The target is an ArpU family phage packaging/lysis transcriptional regulator from Lysinibacillus.

Target sequence: MKIRHIQLVDEKLTRKAVEEKIEKYRMYLLTVPADYLSKITASYSLAPANSDQFNSKTENAAIKRVEFELAREKYFNWMHKGLMSLKEDERQIIVRRYLQLETEYDIDIWMDLSIGKTKYYKKKWQAVLRLAFALKIEVYQQDRNEVS

Starting minibinder sequence: GNNIFDELKEQSDYLHEVLTELAKTHNDKIFKLIMSRFENSYESSKEDLKILEEAAGHSKKAKKALKKLKRLLKFTKAALELLRKIEKKR

Co-folded model of the target and the binder:
């Protein structure tokens, strides 16, 4: 009988996966409000408007804005739900470092928290890994065969 | 479950916990940014509500979008009320 292989988390790829989801979260934070999208759409429209055509174009824009806002809201809620599985100090580090428009530098965070550089990065990496599991985006190493 | 109102309530409960933690960071910029995001989304969605209410009688796409928009408005309003409550405790 062969021994089942043990799947180990690939910490480097898992961190990269979390960073990609964080980048998308930041893209949603940076996305201009729906009224900006409406202004862009109107700016590119060169066709003469009448009430019937105007209402149809306005309707399509409203539908697109609703779908975009729903997608963004679902993404935020997914990320925020994952954050709730973190310990309070871990969550603070992730939010301050990654989940705001003007992110803080790591050194400013550990200085403010009055912890050393080594302890800070240990907590940060633990937080990233725990978040990956909460979001179910962890990456495993390739299958490994162990012979006993 | 699959009930849209159950999903909205669950999301609101999690949002409250996350935003309370954000308030503890002493980073007023991120709190104000999130508040402004919901305020802008709420006001823009009210305009879209008027548009889609007029179109829903004649467009199945508009009627479906209107249902989704009403759900979004309910959530956004609840989030704003929560954020304002948290702001007062800070």
């Amino acid at each position: 009988m062969k021994i089942r292989h043990i799947q180990l988390v690939d910490e480097k790829l898992t961190r990269k996966a979390v960073e990609e989801k964080i980048e998308k979260y930041r893209m949603y934070l940076l996305t201009v409000p729906a009224d900006y999208l409406s202004k862009i759409t109107a700016s590119y429209s060169l066709a003469p408007a009448n009430s019937d055509q105007f209402n149809s174009k306005t309707e399509n824009a409203a539908i697109k804005r609703v779908e975009f806002e729903l997608a963004r809201e679902k993404y935020f809620n997914w990320m925020h739900k994952g954050l709730m599985s973190l310990k309070e100090d871990e969550r603070q580090i992730i939010v301050r470092r990654y989940l705001q428009l003007e992110t803080e530098y790591d050194i400013d965070i550990w200085m403010d928290l009055s912890i050393g550089k080594t302890k800070y990065y240990k907590k940060k990496w633990q937080a990233v890994l725990r978040l990956a599991f909460a979001l179910k985006i962890e990456v495993y190493q390739q299958d490994r065969n162990e012979v006993s | 479950g699959n009930n849209i109102f159950d999903e909205l309530k669950e999301q609101s409960d999690y949002l409250h916990e996350v935003l309370t933690e954000l308030a503890k960071t002493h980073n007023d910029k991120i709190f104000k940014l999130i508040m402004s995001r919901f305020e802008n989304s709420y006001e823009s969605s009210k305009e879209d509500l008027k548009i889609l209410e007029e179109a829903a009688g004649h467009s199945k796409k508009a009627k479906k979008a209107l249902k989704k928009l009403k759900r979004l408005l309910k959530f956004t309003k609840a989030a704003l009320e929560l954020l304002r409550k948290i702001e007062k405790k800070r």

All complexes described here are computer models, and the binding outcomes drawn from them are predictions, not measurements.

## Trial 1: A62Q

With A62Q, in the binder's third helix, the design is far inferior by the score. Alanine packs against target E59, whereas the glutamine variant cannot be placed on the target with confidence. The site may have room for only a small side chain, though without a reliable pose this is uncertain. The starting sequence remains the working design.

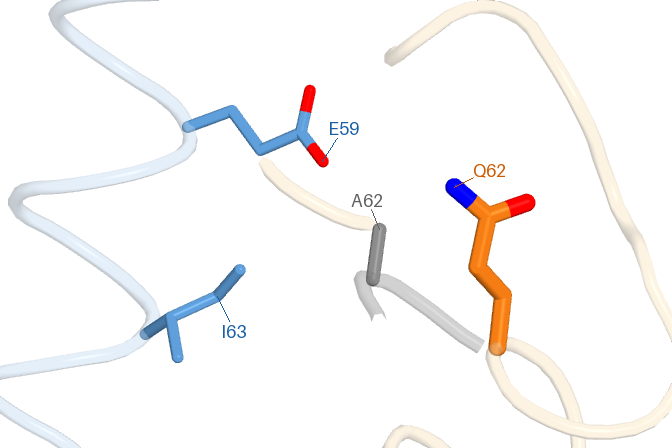
A62Q near target E59 and I63, with the variant laid onto the earlier pose; in close-ups the old side chain is gray, the new one orange and target residues blue. In every panel, a dashed line is a polar contact in that particular model; the discussion ignores those that don't recur across predictions.

## Trial 2: L33V

L33V, in the binder's second helix, leaves the score essentially level. Neither leucine nor the shorter valine holds a consistent contact with the target in this design, so there appears to be little to lose. The change is not kept.

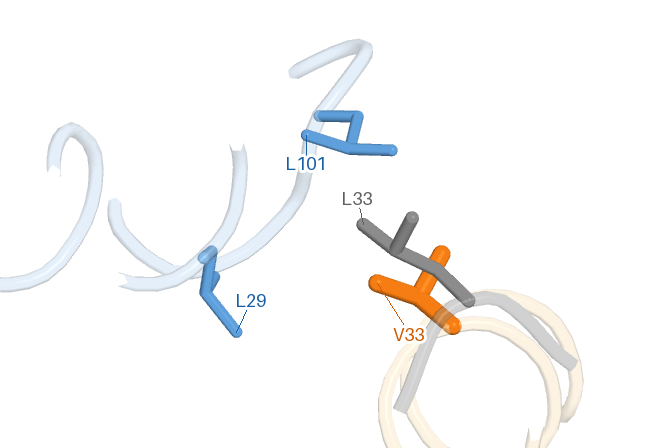
L33V with target L29 and L101.

## Trial 3: V18Y

The modelled interface improves with V18Y, in the first helix. Valine reaches only target M84, but tyrosine lies against H80, L83, M84 and V95. The larger ring probably covers a mostly nonpolar patch that valine leaves open. The second helix also gains packing, with binder I30 against target L99, binder L33 against target L30 and binder R37 against target R72. Y18 enters the working design.

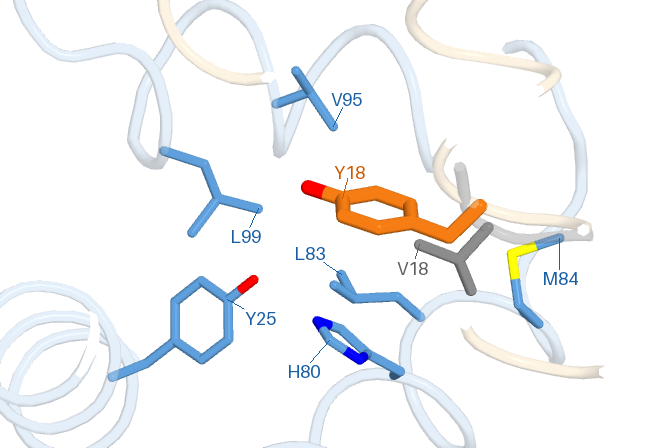
V18Y among target Y25, H80, L83, M84, V95 and L99.

## Trial 4: L33F and L52V

When L33F and L52V are combined in the second helix, the modelled interface deteriorates sharply. Binder L33 now rests on target L29 and L30, and phenylalanine trades L30 for L101. Valine at 52 only grazes target A62, where leucine sits firmly. Binder Y18, T25 and N27 also lose contacts with target L83, Q92 and Q100, respectively. Extra bulk at 33, shorter reach at 52 or both could be responsible. The pair is discarded.

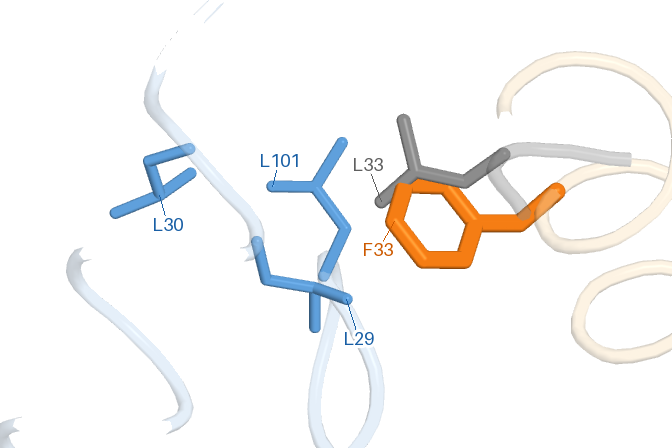
L33F with target L29, L30 and L101.

## Trial 5: R37E

R37E makes the design far inferior by the score. This second-helix arginine packs against target L29, R72 and F76 and forms salt bridges with E69 and E73, despite lying near the positive charge of R72. Glutamate keeps only the F76 packing and brings a negative charge close to E73, so repulsion is a likely cause. Binder L72 gains a contact with target E73, but binder K29, I30 and L33 each lose one. Arginine stays.

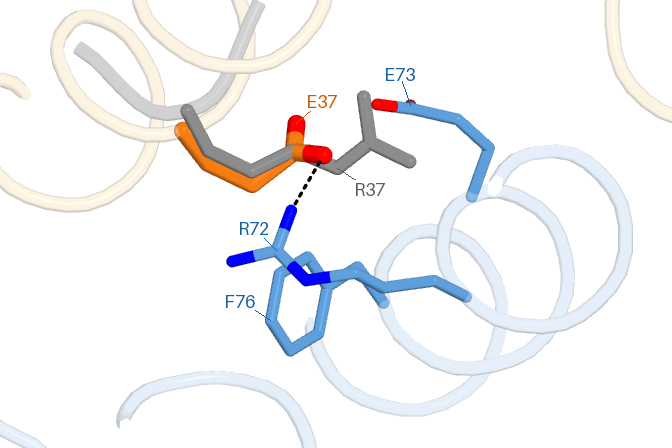
R37E with target R72, E73 and F76, the old binder laid onto the new pose.

## Trial 6: E21F

E21F, in the first helix, yields a design that is superior by the score. Glutamate forms a salt bridge with target R91 but sits close to the like charge of E88. Phenylalanine packs against E88, R91 and Q92. These polar residues have carbon-rich stems on which a ring can rest, and that packing, with relief of the repulsion, plausibly outweighs the lost salt bridge. F21 is carried forward.

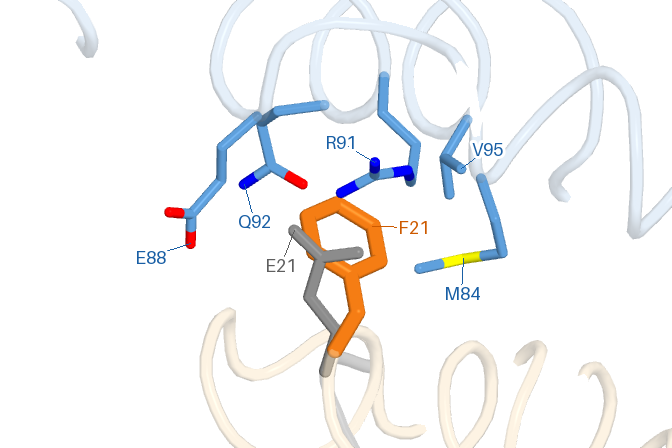
E21F among target M84, E88, R91, Q92 and V95.

## Trial 7: R37Q

The score hardly moves with R37Q. Glutamine gives up the salt bridge to target E73 and the packing on F76, but stays against L29 and forms hydrogen bonds to the L29 backbone and to R72. Binder S41 loses its own hydrogen bond to target R72. Read alongside R37E, this suggests that a positive charge is optional here, while a negative one is poorly tolerated. The working design retains R37.

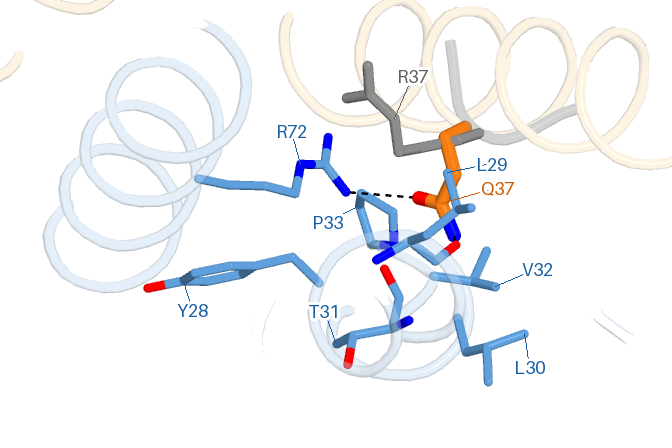
R37Q beside target Y28 through P33 and R72.

## Trial 8: L8Y and F21T

The first-helix changes L8Y and F21T together cause a large deterioration of the modelled interface. Leucine at 8 only brushes target E73, and tyrosine finds no lasting partner. Threonine at 21 keeps target R91 but loses E88 and Q92. Contacts from binder I4, N27 and S41 to target L70, Q92 and R72 also disappear. Removing the ring at 21 is a plausible cause given trial 6, but L8Y may contribute too. Neither is adopted.

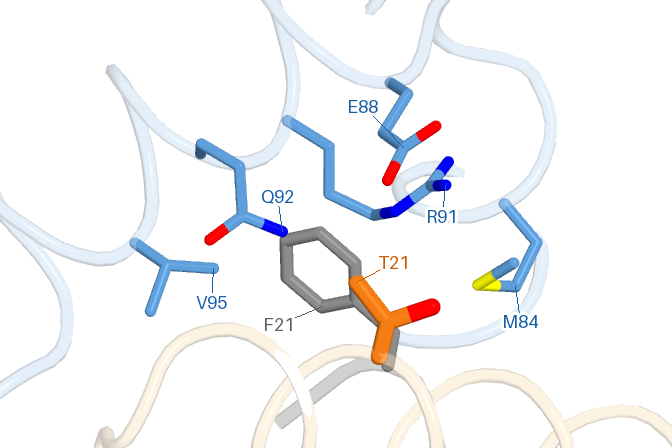
F21T among target M84, E88, R91, Q92 and V95.

## Trial 9: L15S

L15S is inferior by the score. The leucine, in the first helix, has only marginal contact with target H80, and serine has no stable contact, so direct interactions explain little. The neighbors rearrange, however: binder E10 and Y14 lose target K81 and binder Q11 loses N77, while binder E17, Y18 and T20 pick up target K81, F76 and M84. Leucine may help hold this helix in position, and it is retained.

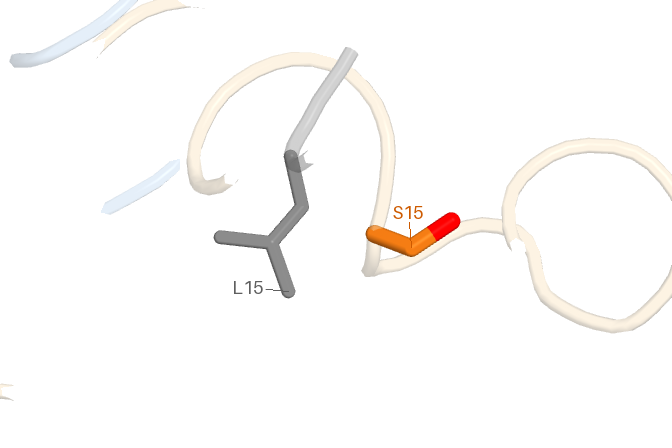
L15S, with the old binder laid onto the new pose and no target residue close enough to be drawn.

## Trial 10: K29H

With K29H, early in the second helix, the modelled interface fares about the same. Lysine forms a salt bridge with E102 in a target loop, while histidine merely skims Q100. The bridge seems to add little, as is common for charge pairs exposed to water. The working design is unchanged.

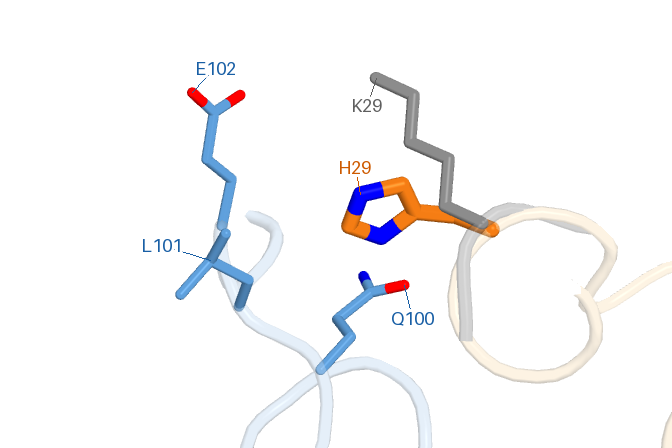
K29H with target Q100, L101 and E102.

## Trial 11: F38T

F38T makes no appreciable difference to the score. Phenylalanine, in the second helix, leans on target E73, and threonine does not maintain any target contact. Binder I4 also loses its packing on target L70. Both contacts appear dispensable in this design, but the change brings no gain and is dropped.

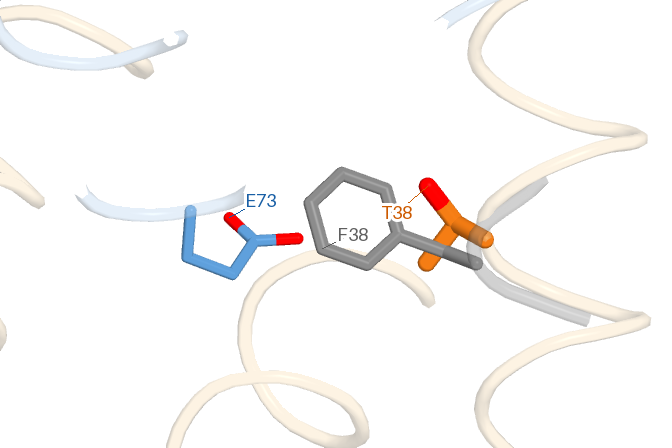
F38T with target E73.

## Trial 12: I30V and L33K

The modelled interface deteriorates under I30V and L33K, both in the second helix. Isoleucine packs against target L29, L99 and Q100, of which valine keeps only Q100. Lysine at 33 leaves target L29 and L30 for L101. Binder E7 gains a salt bridge to target K74, but binder E17 loses target M84 and binder N27 loses Q92 and V95. Reduced coverage of the target's leucines is a reasonable explanation, though the two effects cannot be separated. Both changes are rejected.

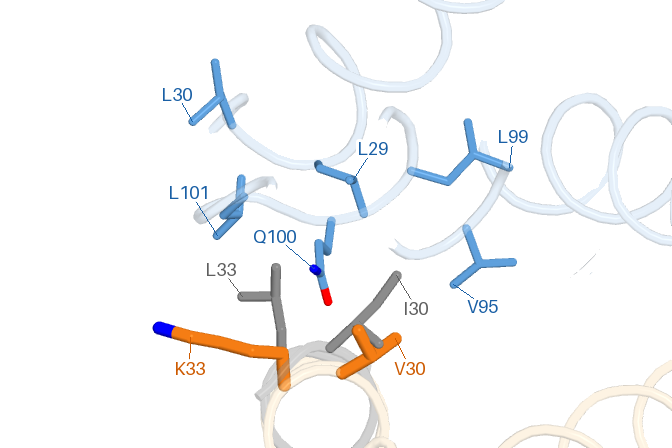
I30V and L33K among target L29, L30, V95, L99, Q100 and L101.

## Trial 13: A55L

A55L, late in the second helix, scores on a par with the working design. Leucine packs against target E59, just as alanine does. In the third helix, binder K61 gains target I63, while binder A62 and A65 lose target E59 and I63. The added bulk seems only to redistribute contacts, and alanine stays.

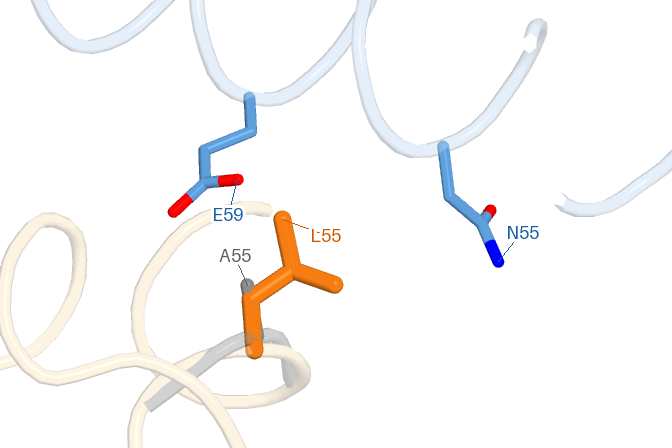
A55L with target N55 and E59.

## Trial 14: E10D and K68R

Pairing E10D with K68R leaves the modelled interface neither better nor worse. In the first helix, the shorter aspartate loses the salt bridge to target K81. In the third, arginine lies against target L70 as lysine does. Binder Y14 gains target H80, while binder N27 and K29 lose their polar links to target Q100 and E102. Unless opposing effects cancel, the K81 bridge matters little. The pair is not carried forward.

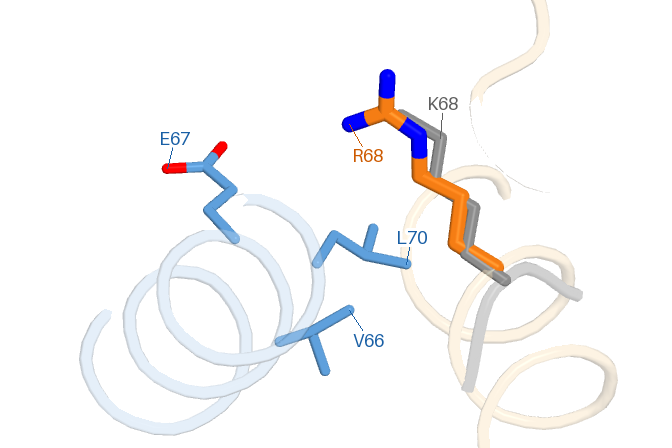
K68R with target V66, E67 and L70.

## Trial 15: Q11L

The score is effectively unchanged by Q11L. This first-helix glutamine packs against target N77 and shares a backbone hydrogen bond with it. Leucine lacks that bond but packs more broadly, against E73, K74 and N77. Binder Y14 gains target H80, whereas binder E10 and K68 lose target K81 and L70. The gains and losses may roughly balance. Q11 remains in the working design.

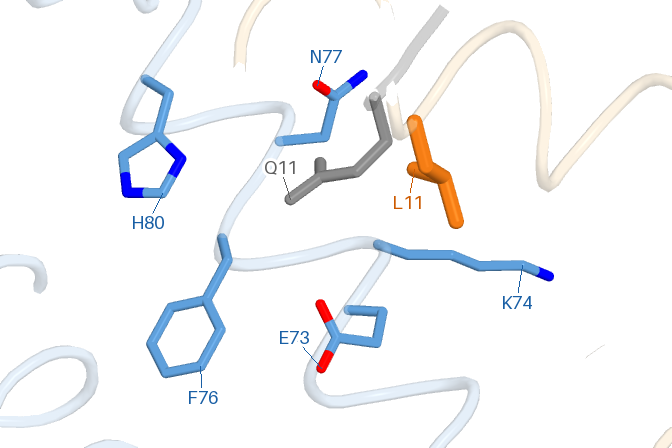
Q11L among target E73, K74, F76, N77 and H80.

## Trial 16: Y14F

Y14F, also in the first helix, gives a comparable score. Both rings rest against target K81 and M84, which suggests that the ring does the work and the tyrosine hydroxyl adds little. Tyrosine is kept.

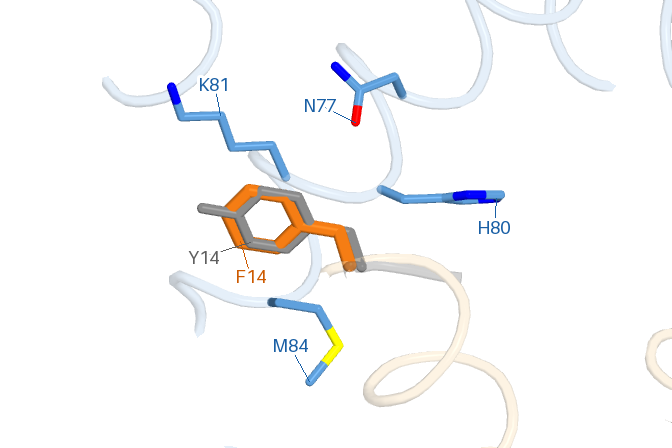
Y14F with target N77, H80, K81 and M84.

## Trial 17: E7L and E10Q

With E7L and E10Q in the first helix, the modelled interface improves. Glutamate at 7 makes only faint contact with target K74 and N77, whereas leucine packs against both. Glutamine at 10 exchanges the salt bridge to target K81 for a hydrogen bond and packing with N77. Farther away, binder I30 gains target V95, and the Y18 contact with V95 seen in trial 3 reappears. A closer fit around N77 may explain the result, but neither change can be credited alone. Both enter the working design.

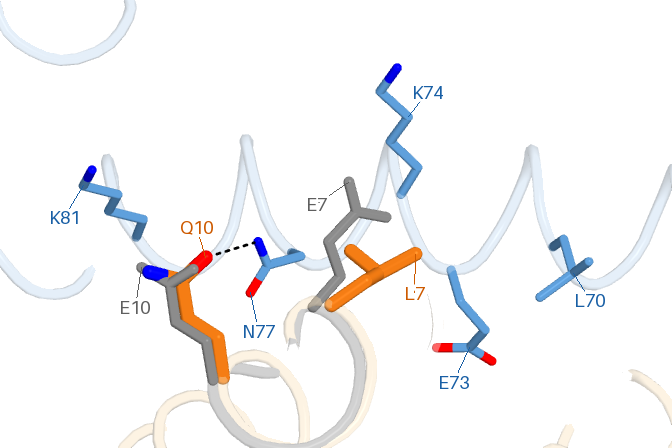
E7L and E10Q among target L70, E73, K74, N77 and K81.

## Final design

The best design carries E7L, E10Q, V18Y and E21F. It is far superior to the starting design by the score, and its interface is predicted with confidence.

Final sequence: GNNIFDLLKQQSDYLHEYLTFLAKTHNDKIFKLIMSRFENSYESSKEDLKILEEAAGHSKKAKKALKKLKRLLKFTKAALELLRKIEKKR

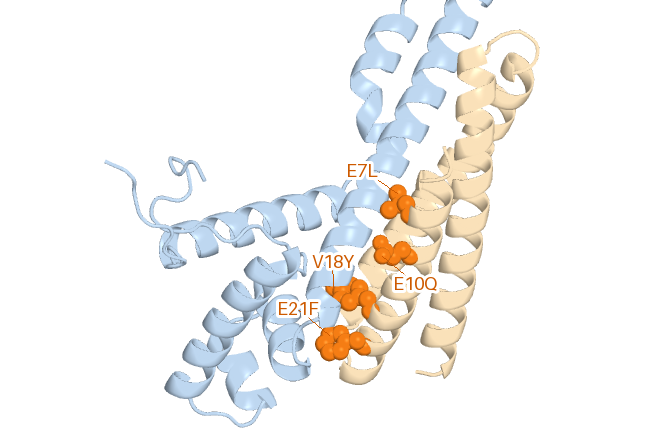
The final complex, with the target pale blue, the binder pale orange and the side chains that differ from the start as orange spheres.

## What the predictions favor against this target

The gains all come from the binder's first helix. The predictions favor an aromatic ring at 18 to cover target H80, L83, M84 and V95, and another at 21 across E88, R91 and Q92. Leucine at 7 and glutamine at 10 are favored as a pair around target K74 and N77. Tyrosine or phenylalanine serves at 14, and glutamine or leucine at 11. Leucine at 15 is preferred to serine despite its scant direct contact.

In the second helix, the models support keeping I30 and L33 against the target's leucines 29, 30 and 99, and L52 against target A62, although the losses at these positions come from paired changes. Position 37 accepts arginine or glutamine. In the third helix, alanine at 62 suits the contact with target E59.

The clearest changes to avoid are a negative charge at binder 37, beside target E73, and added bulk such as glutamine at binder 62. The salt bridges from binder 10, 21, 29 and 37 can each be given up without a predicted penalty when the replacement is suitable. Overall, the predictions favor broad, close packing over preserving individual charge pairs.